Substitutions in a nanobody against a bacterial sulfurtransferase

The target was a bacterial sulfurtransferase, with this sequence: MTDHPLDTKGLQCPLPVLRARKAIRAIAIGETLTVEATDPGARKDFPAFCEATGNRLLSVGEQDGILRFVIERTA

The binder was a nanobody (VHH), which started from this sequence: EVQLLESGGGEVQPGGSLRLSCAASGFTFSDNFMHWYRQAPGKQREWVSTIDTEGMTQYASSVKGRFTISRDNAKNTLYLQMSSLRAEDTAVYYCAKLGQDPDRRTLWMYWGQGTLVTVKP

Predicted structure:
Amino acid sequence: MTDHPLDTKGLQCPLPVLRARKAIRAIAIGETLTVEATDPGARKDFPAFCEATGNRLLSVGEQDGILRFVIERTA
Amino acid sequence: EVQLLESGGGEVQPGGSLRLSCAASGFTFSDNFMHWYRQAPGKQREWVSTIDTEGMTQYASSVKGRFTISRDNAKNTLYLQMSSLRAEDTAVYYCAKLGQDPDRRTLWMYWGQGTLVTVKP
């Protein structure tokens, strides 16, 4: 899979999702966007973003206070 | 090393039911999203269902209301309960998880060997 990193560490709601919305439109269908975030609200915001936009959430992880979301563009 | 072993496939009449299982090892099962995919003869592998670490589920529109994904974290096992089976559900079903190497620069899917489900016409 071709993966595209997006760094939103240090940003707070609504900025991580706004950045992800722009970024996902710039990648091809079938490619992934890996978002790093530190806002605790991202745990709810990114699943909701995926559902609202029709994109697929493949993974959520956390290491050293950094949340990582892997999102496949499907629409 | 990651291992995914599917079982429970077989032949079934239309309208019938099957329960697929996937025994997982080599990773912390409870920390991972788990997925079912399928591949019909002559077609590309397609997504069927996903279950996250909290038990939240997603389904392809073609199976919603007929299939139920579940997990047993104590047994490291993923399940797919299939009901109201149709001829178009005939496929090899694969258990899958996303992999990422330690430096987080490469993404891939780990796949099981698959289990065949045949819905007779």

The site lay mostly on the target's β-strands, taking in the stretch from Arg56 to Val60 along with Asp3, Thr32, Thr34, Arg68, Val70 and Glu72, plus Met1 in a loop. Numbering runs sequentially along each chain and follows no antibody scheme. All structures and effects described here were computed rather than measured. Each variant was made from the best design so far, called the template.

The sequence containing p.Gln100Tyr, in CDR3, was predicted to bind more tightly than the starting design. The start could not be placed reliably on the target, whereas this variant settled with Tyr100 against target Arg68. An aromatic ring offers arginine a broad, flat surface, which may have anchored the loop better than a flexible glutamine. The variant became the template.

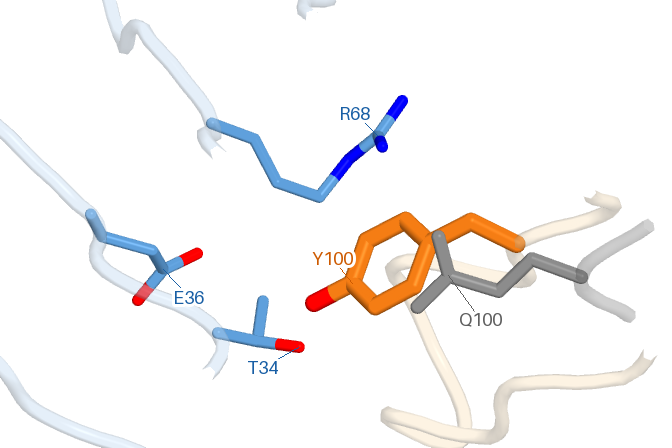
The p.Gln100Tyr substitution is shown with the old side chain gray, the new one orange, and target Thr34, Glu36 and Arg68 blue. The close-ups each come from a single predicted structure, whose polar contacts are dashed; the text follows the consensus of the predictions, so the two can differ.

The combination p.Met56Phe/p.Asp101Ser/p.Leu107Val, spanning CDR2 and CDR3, seemed to leave predicted affinity far lower. In the template, Leu107 had rested on target Met1, Asp3, Thr32 and Val70, while binder Met56 and Asp101 had no consistent partner across the interface. No dependable complex emerged for the variant, and this comparison alone could not assign the blame.

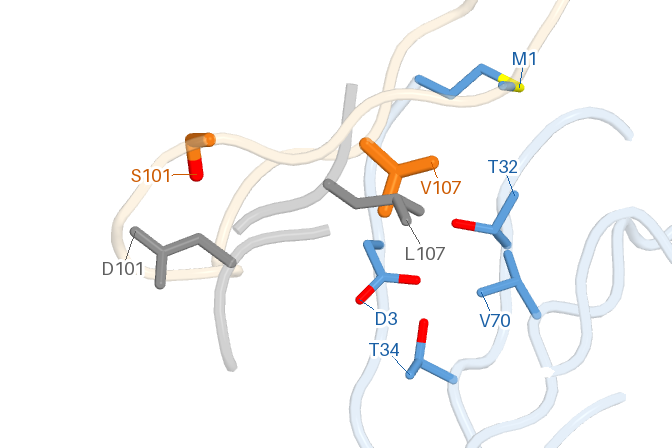
The p.Leu107Val/p.Asp101Ser substitutions are shown with target Met1, Asp3, Thr32, Thr34 and Val70.

Judging by the prediction, p.Phe33Gly/p.Tyr100Trp probably left the nanobody binding far less tightly. Phe33, in CDR1, had lain along target Leu57, Leu58, Ser59 and Val60, and binder Tyr100 against target Arg68; the variant had no well-defined placement. Glycine leaves no side chain to cover that strand, a plausible cause, although the bulkier tryptophan may have contributed.

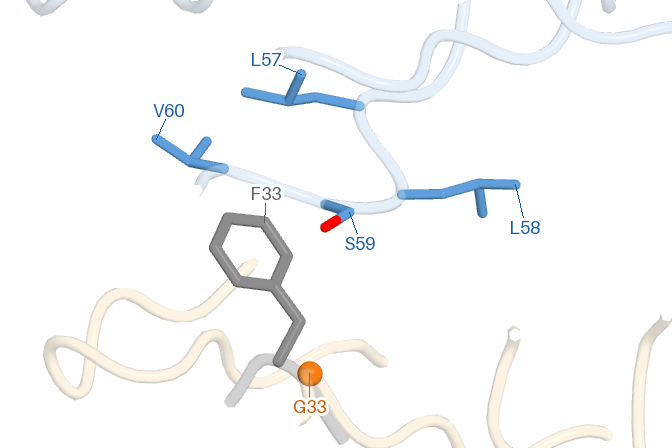
The p.Phe33Gly substitution is shown with target Leu57 to Val60.

Once p.Leu107Val was introduced alone, the nanobody was predicted to bind more tightly. The valine kept the leucine's contacts with target Asp3 and Val70 and gave up Met1 and Thr32. A compact, β-branched side chain may have seated CDR3 more comfortably against the sheet. This variant became the template, and it suggested that the earlier triple had suffered from its changes at binder position 56 or 101.

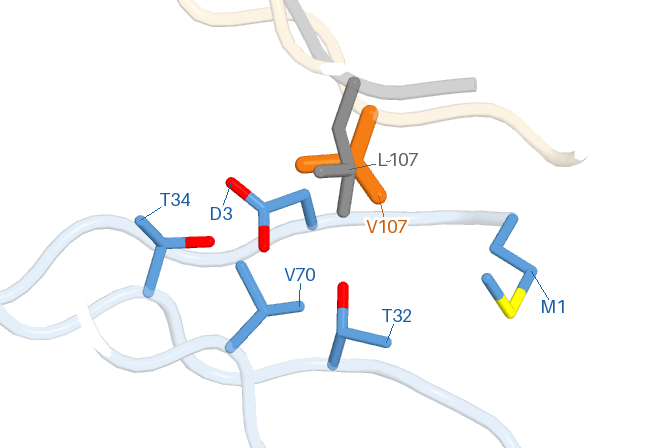
The p.Leu107Val substitution is shown with target Met1, Asp3, Thr32, Thr34 and Val70.

With p.Pro102Ser applied in CDR3, predicted binding was roughly maintained. Neither proline nor serine engaged the target consistently, and the loop apparently did not need the rigidity of the ring. The template kept its proline.

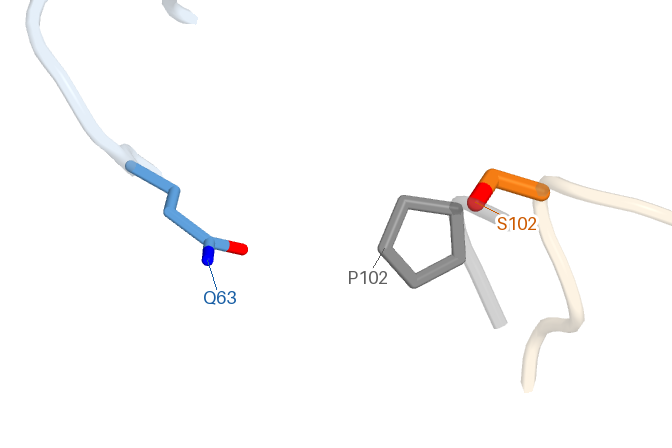
The p.Pro102Ser substitution is shown with target Gln63.

As a result of p.Leu98Trp, near the start of CDR3, much of the predicted affinity was lost. Leu98 had fitted against target Leu58, Ser59 and Val70, and with tryptophan there the nanobody found no convincing position. The indole was probably too large for the space.

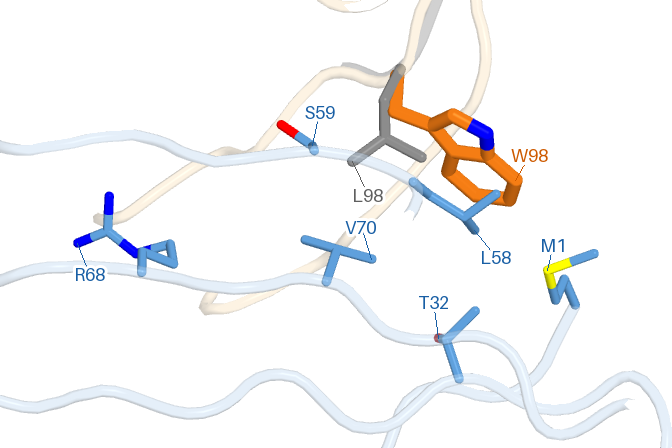
The p.Leu98Trp substitution is shown with target Met1, Thr32, Leu58, Ser59, Arg68 and Val70.

The sequence containing p.Tyr100Arg was predicted to bind more loosely. In this template the tyrosine lay against target Thr34 and Arg68, and its replacement put a positive charge beside that same arginine, presumably causing repulsion. Binder Arg105 and Val107 gained main-chain hydrogen bonds to the backbone of target Asp3 and Met1, respectively, and binder Met109 reached target Leu58, while binder Leu98 lost target Ser59. The gains evidently did not compensate, and Tyr100 stayed.

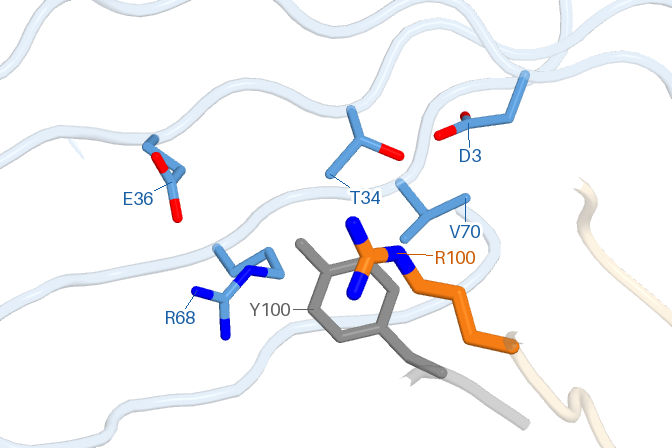
The p.Tyr100Arg substitution is shown with target Asp3, Thr34, Glu36, Arg68 and Val70.

On its own, p.Asp101Ser appeared to leave computed affinity far lower. Neither side chain made lasting contact with the target, and the only contact lost was between binder Leu98 and target Ser59, which hardly explains so large an effect. The aspartate may have helped hold CDR3 in shape, and it was retained.

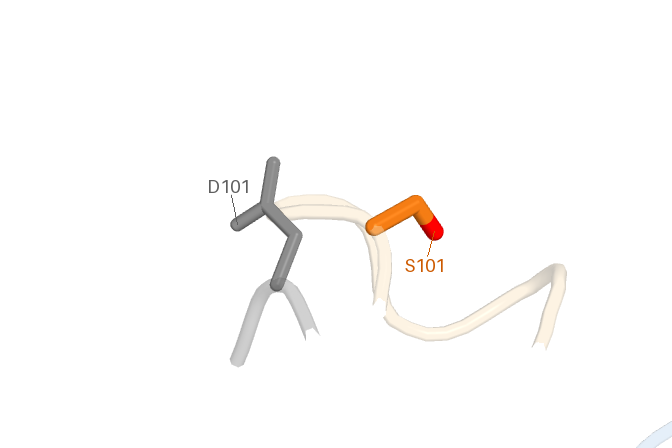
The p.Asp101Ser substitution is shown, with no target residue near enough to draw.

The CDR1 pair p.Phe33Ile/p.His35Phe probably left the nanobody binding far less tightly, as modelled. Binder Phe33 had covered target Leu57 to Val60, while binder His35 had both touched target Leu58 and hydrogen-bonded to its backbone. The variant could not be positioned with confidence. Phenylalanine cannot make that hydrogen bond and isoleucine lacks a flat ring, so either change could have been responsible.

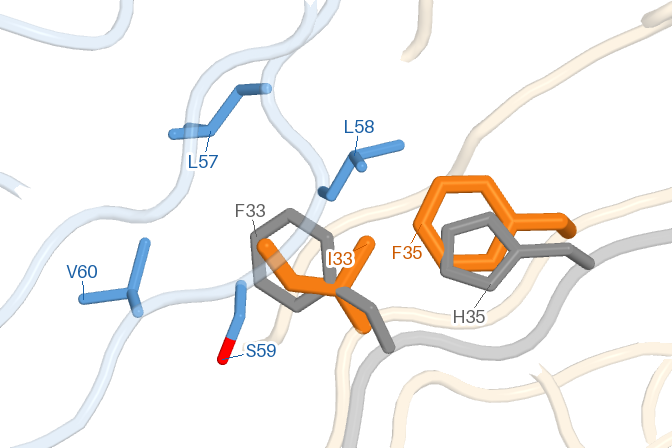
The p.Phe33Ile/p.His35Phe substitutions are shown with target Leu57 to Val60.

Once p.Leu98Gln was in place, the nanobody was expected to bind far more loosely. The leucine's fit against target Leu58, Ser59 and Val70 gave way to an uncertain placement. Glutamine is close to leucine in size, so the likely problem was a polar amide in a largely hydrophobic spot.

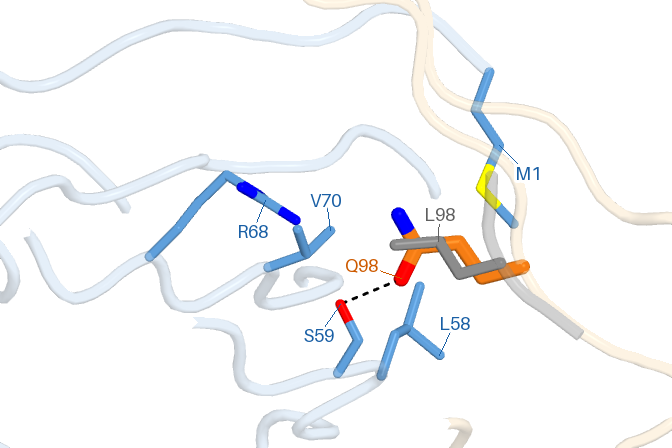
The p.Leu98Gln substitution is shown with target Met1, Leu58, Ser59, Arg68 and Val70.

With p.Phe33Gln/p.Gln58Trp/p.Tyr100Trp applied across the three CDRs, predicted binding was greatly reduced. Binder Gln58 had only grazed target Arg56, but the Phe33 ring had covered target Leu57 to Val60, and the Tyr100 ring target Thr34 and Arg68. No trustworthy complex resulted. Tryptophan at position 100 again came with the loss of Phe33, so its own effect remained unknown.

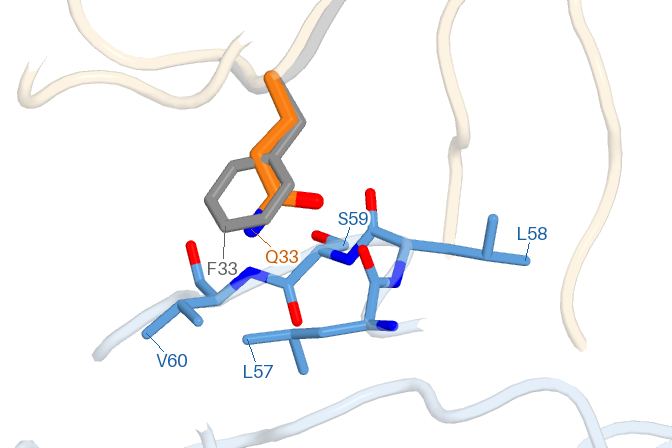
The p.Phe33Gln substitution is shown with target Leu57 to Val60, the variant being superimposed on the template's pose.

As a result of p.Asp31Ile/p.Phe33Trp/p.Thr50Ile, in CDR1 and CDR2, computed affinity fell sharply. Trp33 still lay along target Leu57 to Val60. Ile31 lost the aspartate's glancing contact with target Val60, and Ile50 pressed against target Leu58 where threonine had just brushed Leu57. Binder Leu98 also lost target Ser59. The added bulk may have shifted the nanobody on the strand, but no single substitution could be blamed.

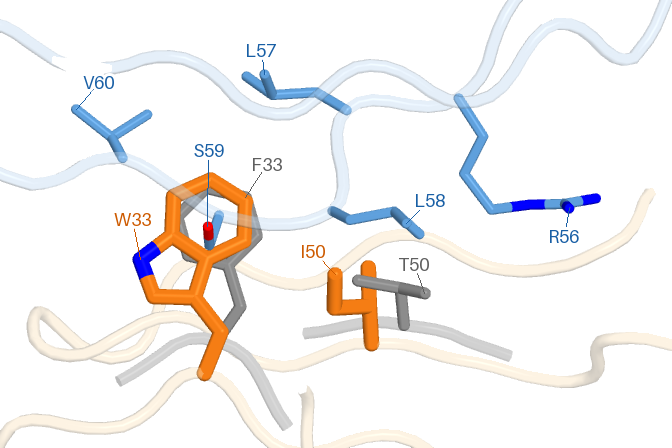
The p.Phe33Trp/p.Thr50Ile substitutions are shown with target Arg56 to Val60.

The sequence containing only p.Phe33Gly was predicted to bind far more loosely. Without the ring over target Leu57 to Val60, the nanobody had no reliable docking position even though Tyr100 was intact. This isolated change argued that Phe33 was a principal anchor, and the template remained as it was.

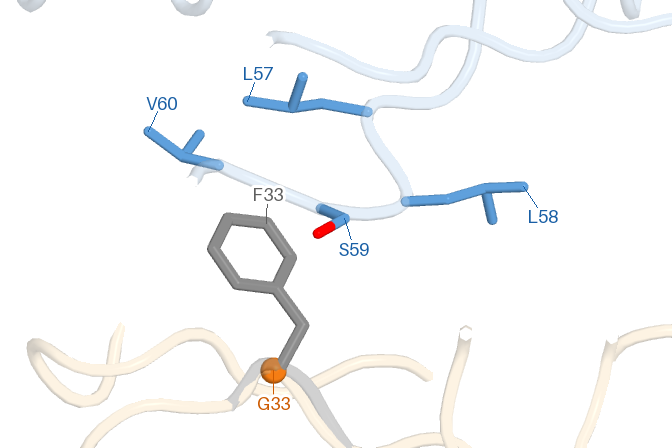
The p.Phe33Gly variant is superimposed on the template's pose, with target Leu57 to Val60 drawn.

The CDR3 pair p.Leu98Val/p.Val107Ile seemed to leave predicted affinity higher. Val98 held on to target Leu58 and Ser59 but no longer reached Val70, while Ile107 added target Met1 to Asp3 and Val70. Binder Tyr100 lost target Thr34. Moving a little bulk from one position to the other may have improved the loop's fit, and the variant became the template.

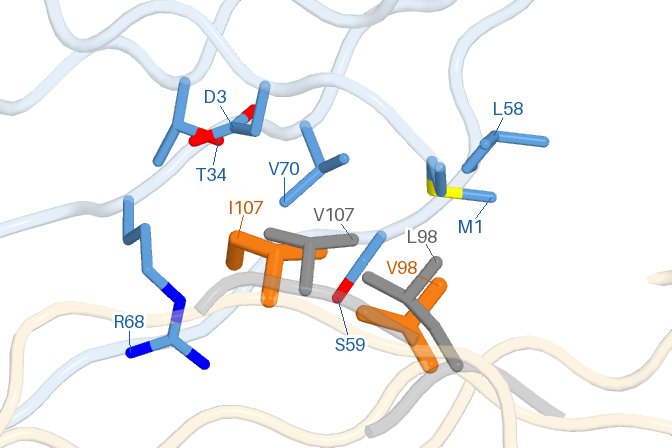
The p.Leu98Val/p.Val107Ile substitutions are shown with target Met1, Asp3, Thr34, Leu58, Ser59, Arg68 and Val70.

The reversion p.Val98Leu probably left the nanobody binding less tightly, according to the prediction. Leucine regained target Val70 while keeping Leu58 and Ser59, so touching more of the target was no advantage here. With binder Ile107 held constant, valine was the better residue, perhaps because its shorter side chain allowed a closer approach. Val98 stayed.

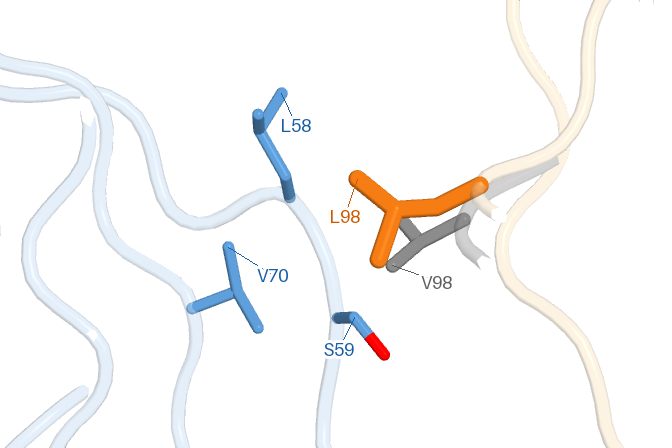
The p.Val98Leu substitution is shown with target Leu58, Ser59 and Val70.

Once p.Met56Gly/p.Ile107Val/p.Trp108Asp was introduced, the nanobody was predicted to bind more tightly. Val107 met target Met1, Asp3 and Val70 just as isoleucine had, and binder Tyr100 recovered target Thr34. Positions 56 in CDR2 and 108 in CDR3 had no persistent target contact before or after. Removing their large side chains may have let the loops settle differently, but the contacts explained little and the credit could not be divided. This variant became the template.

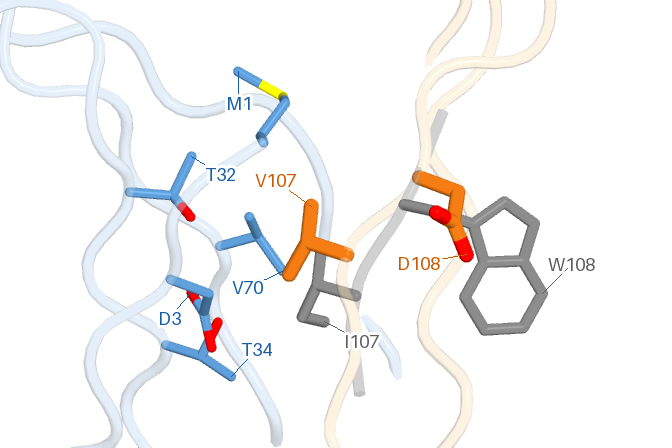
The p.Ile107Val/p.Trp108Asp substitutions are shown with target Met1, Asp3, Thr32, Thr34 and Val70.

With p.Val98Leu/p.Asp101Ser/p.Arg105Gly applied in CDR3, modelled binding was greatly reduced. Leu98 touched target Leu58 and Val70, where valine had touched Leu58 and Ser59. Binder position 101 still had no regular partner, and Gly105 lost the arginine's faint contact with target Asp3. The first two substitutions had each been unfavorable alone in earlier templates, so the result said little about Arg105. The variant was set aside.

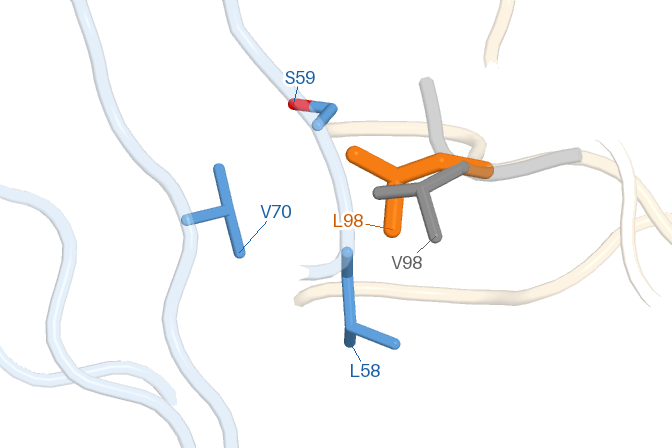
The p.Val98Leu substitution of this variant is shown with target Leu58, Ser59 and Val70.

The best design overall differed from the start by p.Met56Gly/p.Leu98Val/p.Gln100Tyr/p.Leu107Val/p.Trp108Asp. It had a confidently modelled interface and was predicted to bind far better than the starting nanobody.

Its sequence was: EVQLLESGGGEVQPGGSLRLSCAASGFTFSDNFMHWYRQAPGKQREWVSTIDTEGGTQYASSVKGRFTISRDNAKNTLYLQMSSLRAEDTAVYYCAKVGYDPDRRTVDMYWGQGTLVTVKP

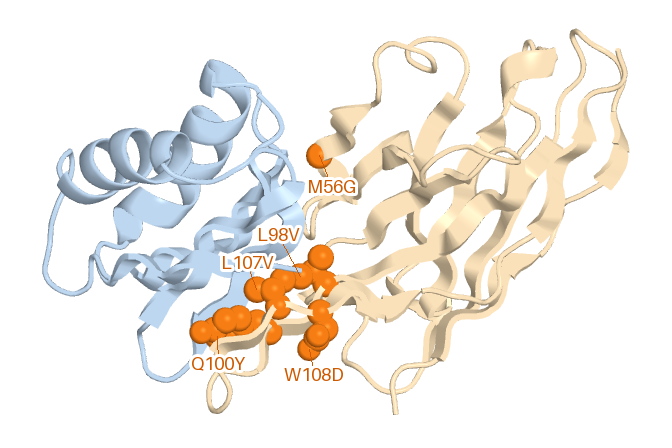
The whole final complex is shown with the target pale blue, the binder pale orange, and side chains that differ from the start as orange spheres.

Taken together, the predictions favored a binder that covered the target strand from Arg56 to Val60. That meant phenylalanine at binder position 33, with binder His35 hydrogen-bonding to the backbone of target Leu58 and framework Trp47 resting on target Arg56. In CDR3 they favored a small hydrophobic residue at 98 against target Leu58 and Ser59, tyrosine at 100 against target Thr34 and Arg68, and valine over leucine at 107, beside target Met1, Asp3 and Val70. Binder Met109 also lay on target Met1, though neither it, His35 nor Trp47 was tested alone. Binder Asp101 was worth keeping despite its lack of direct contact, whereas Pro102 tolerated serine. The predictions argued against removing the ring at binder position 33, putting a bulky or polar side chain at 98, and bringing a positive charge at 100 up to target Arg68.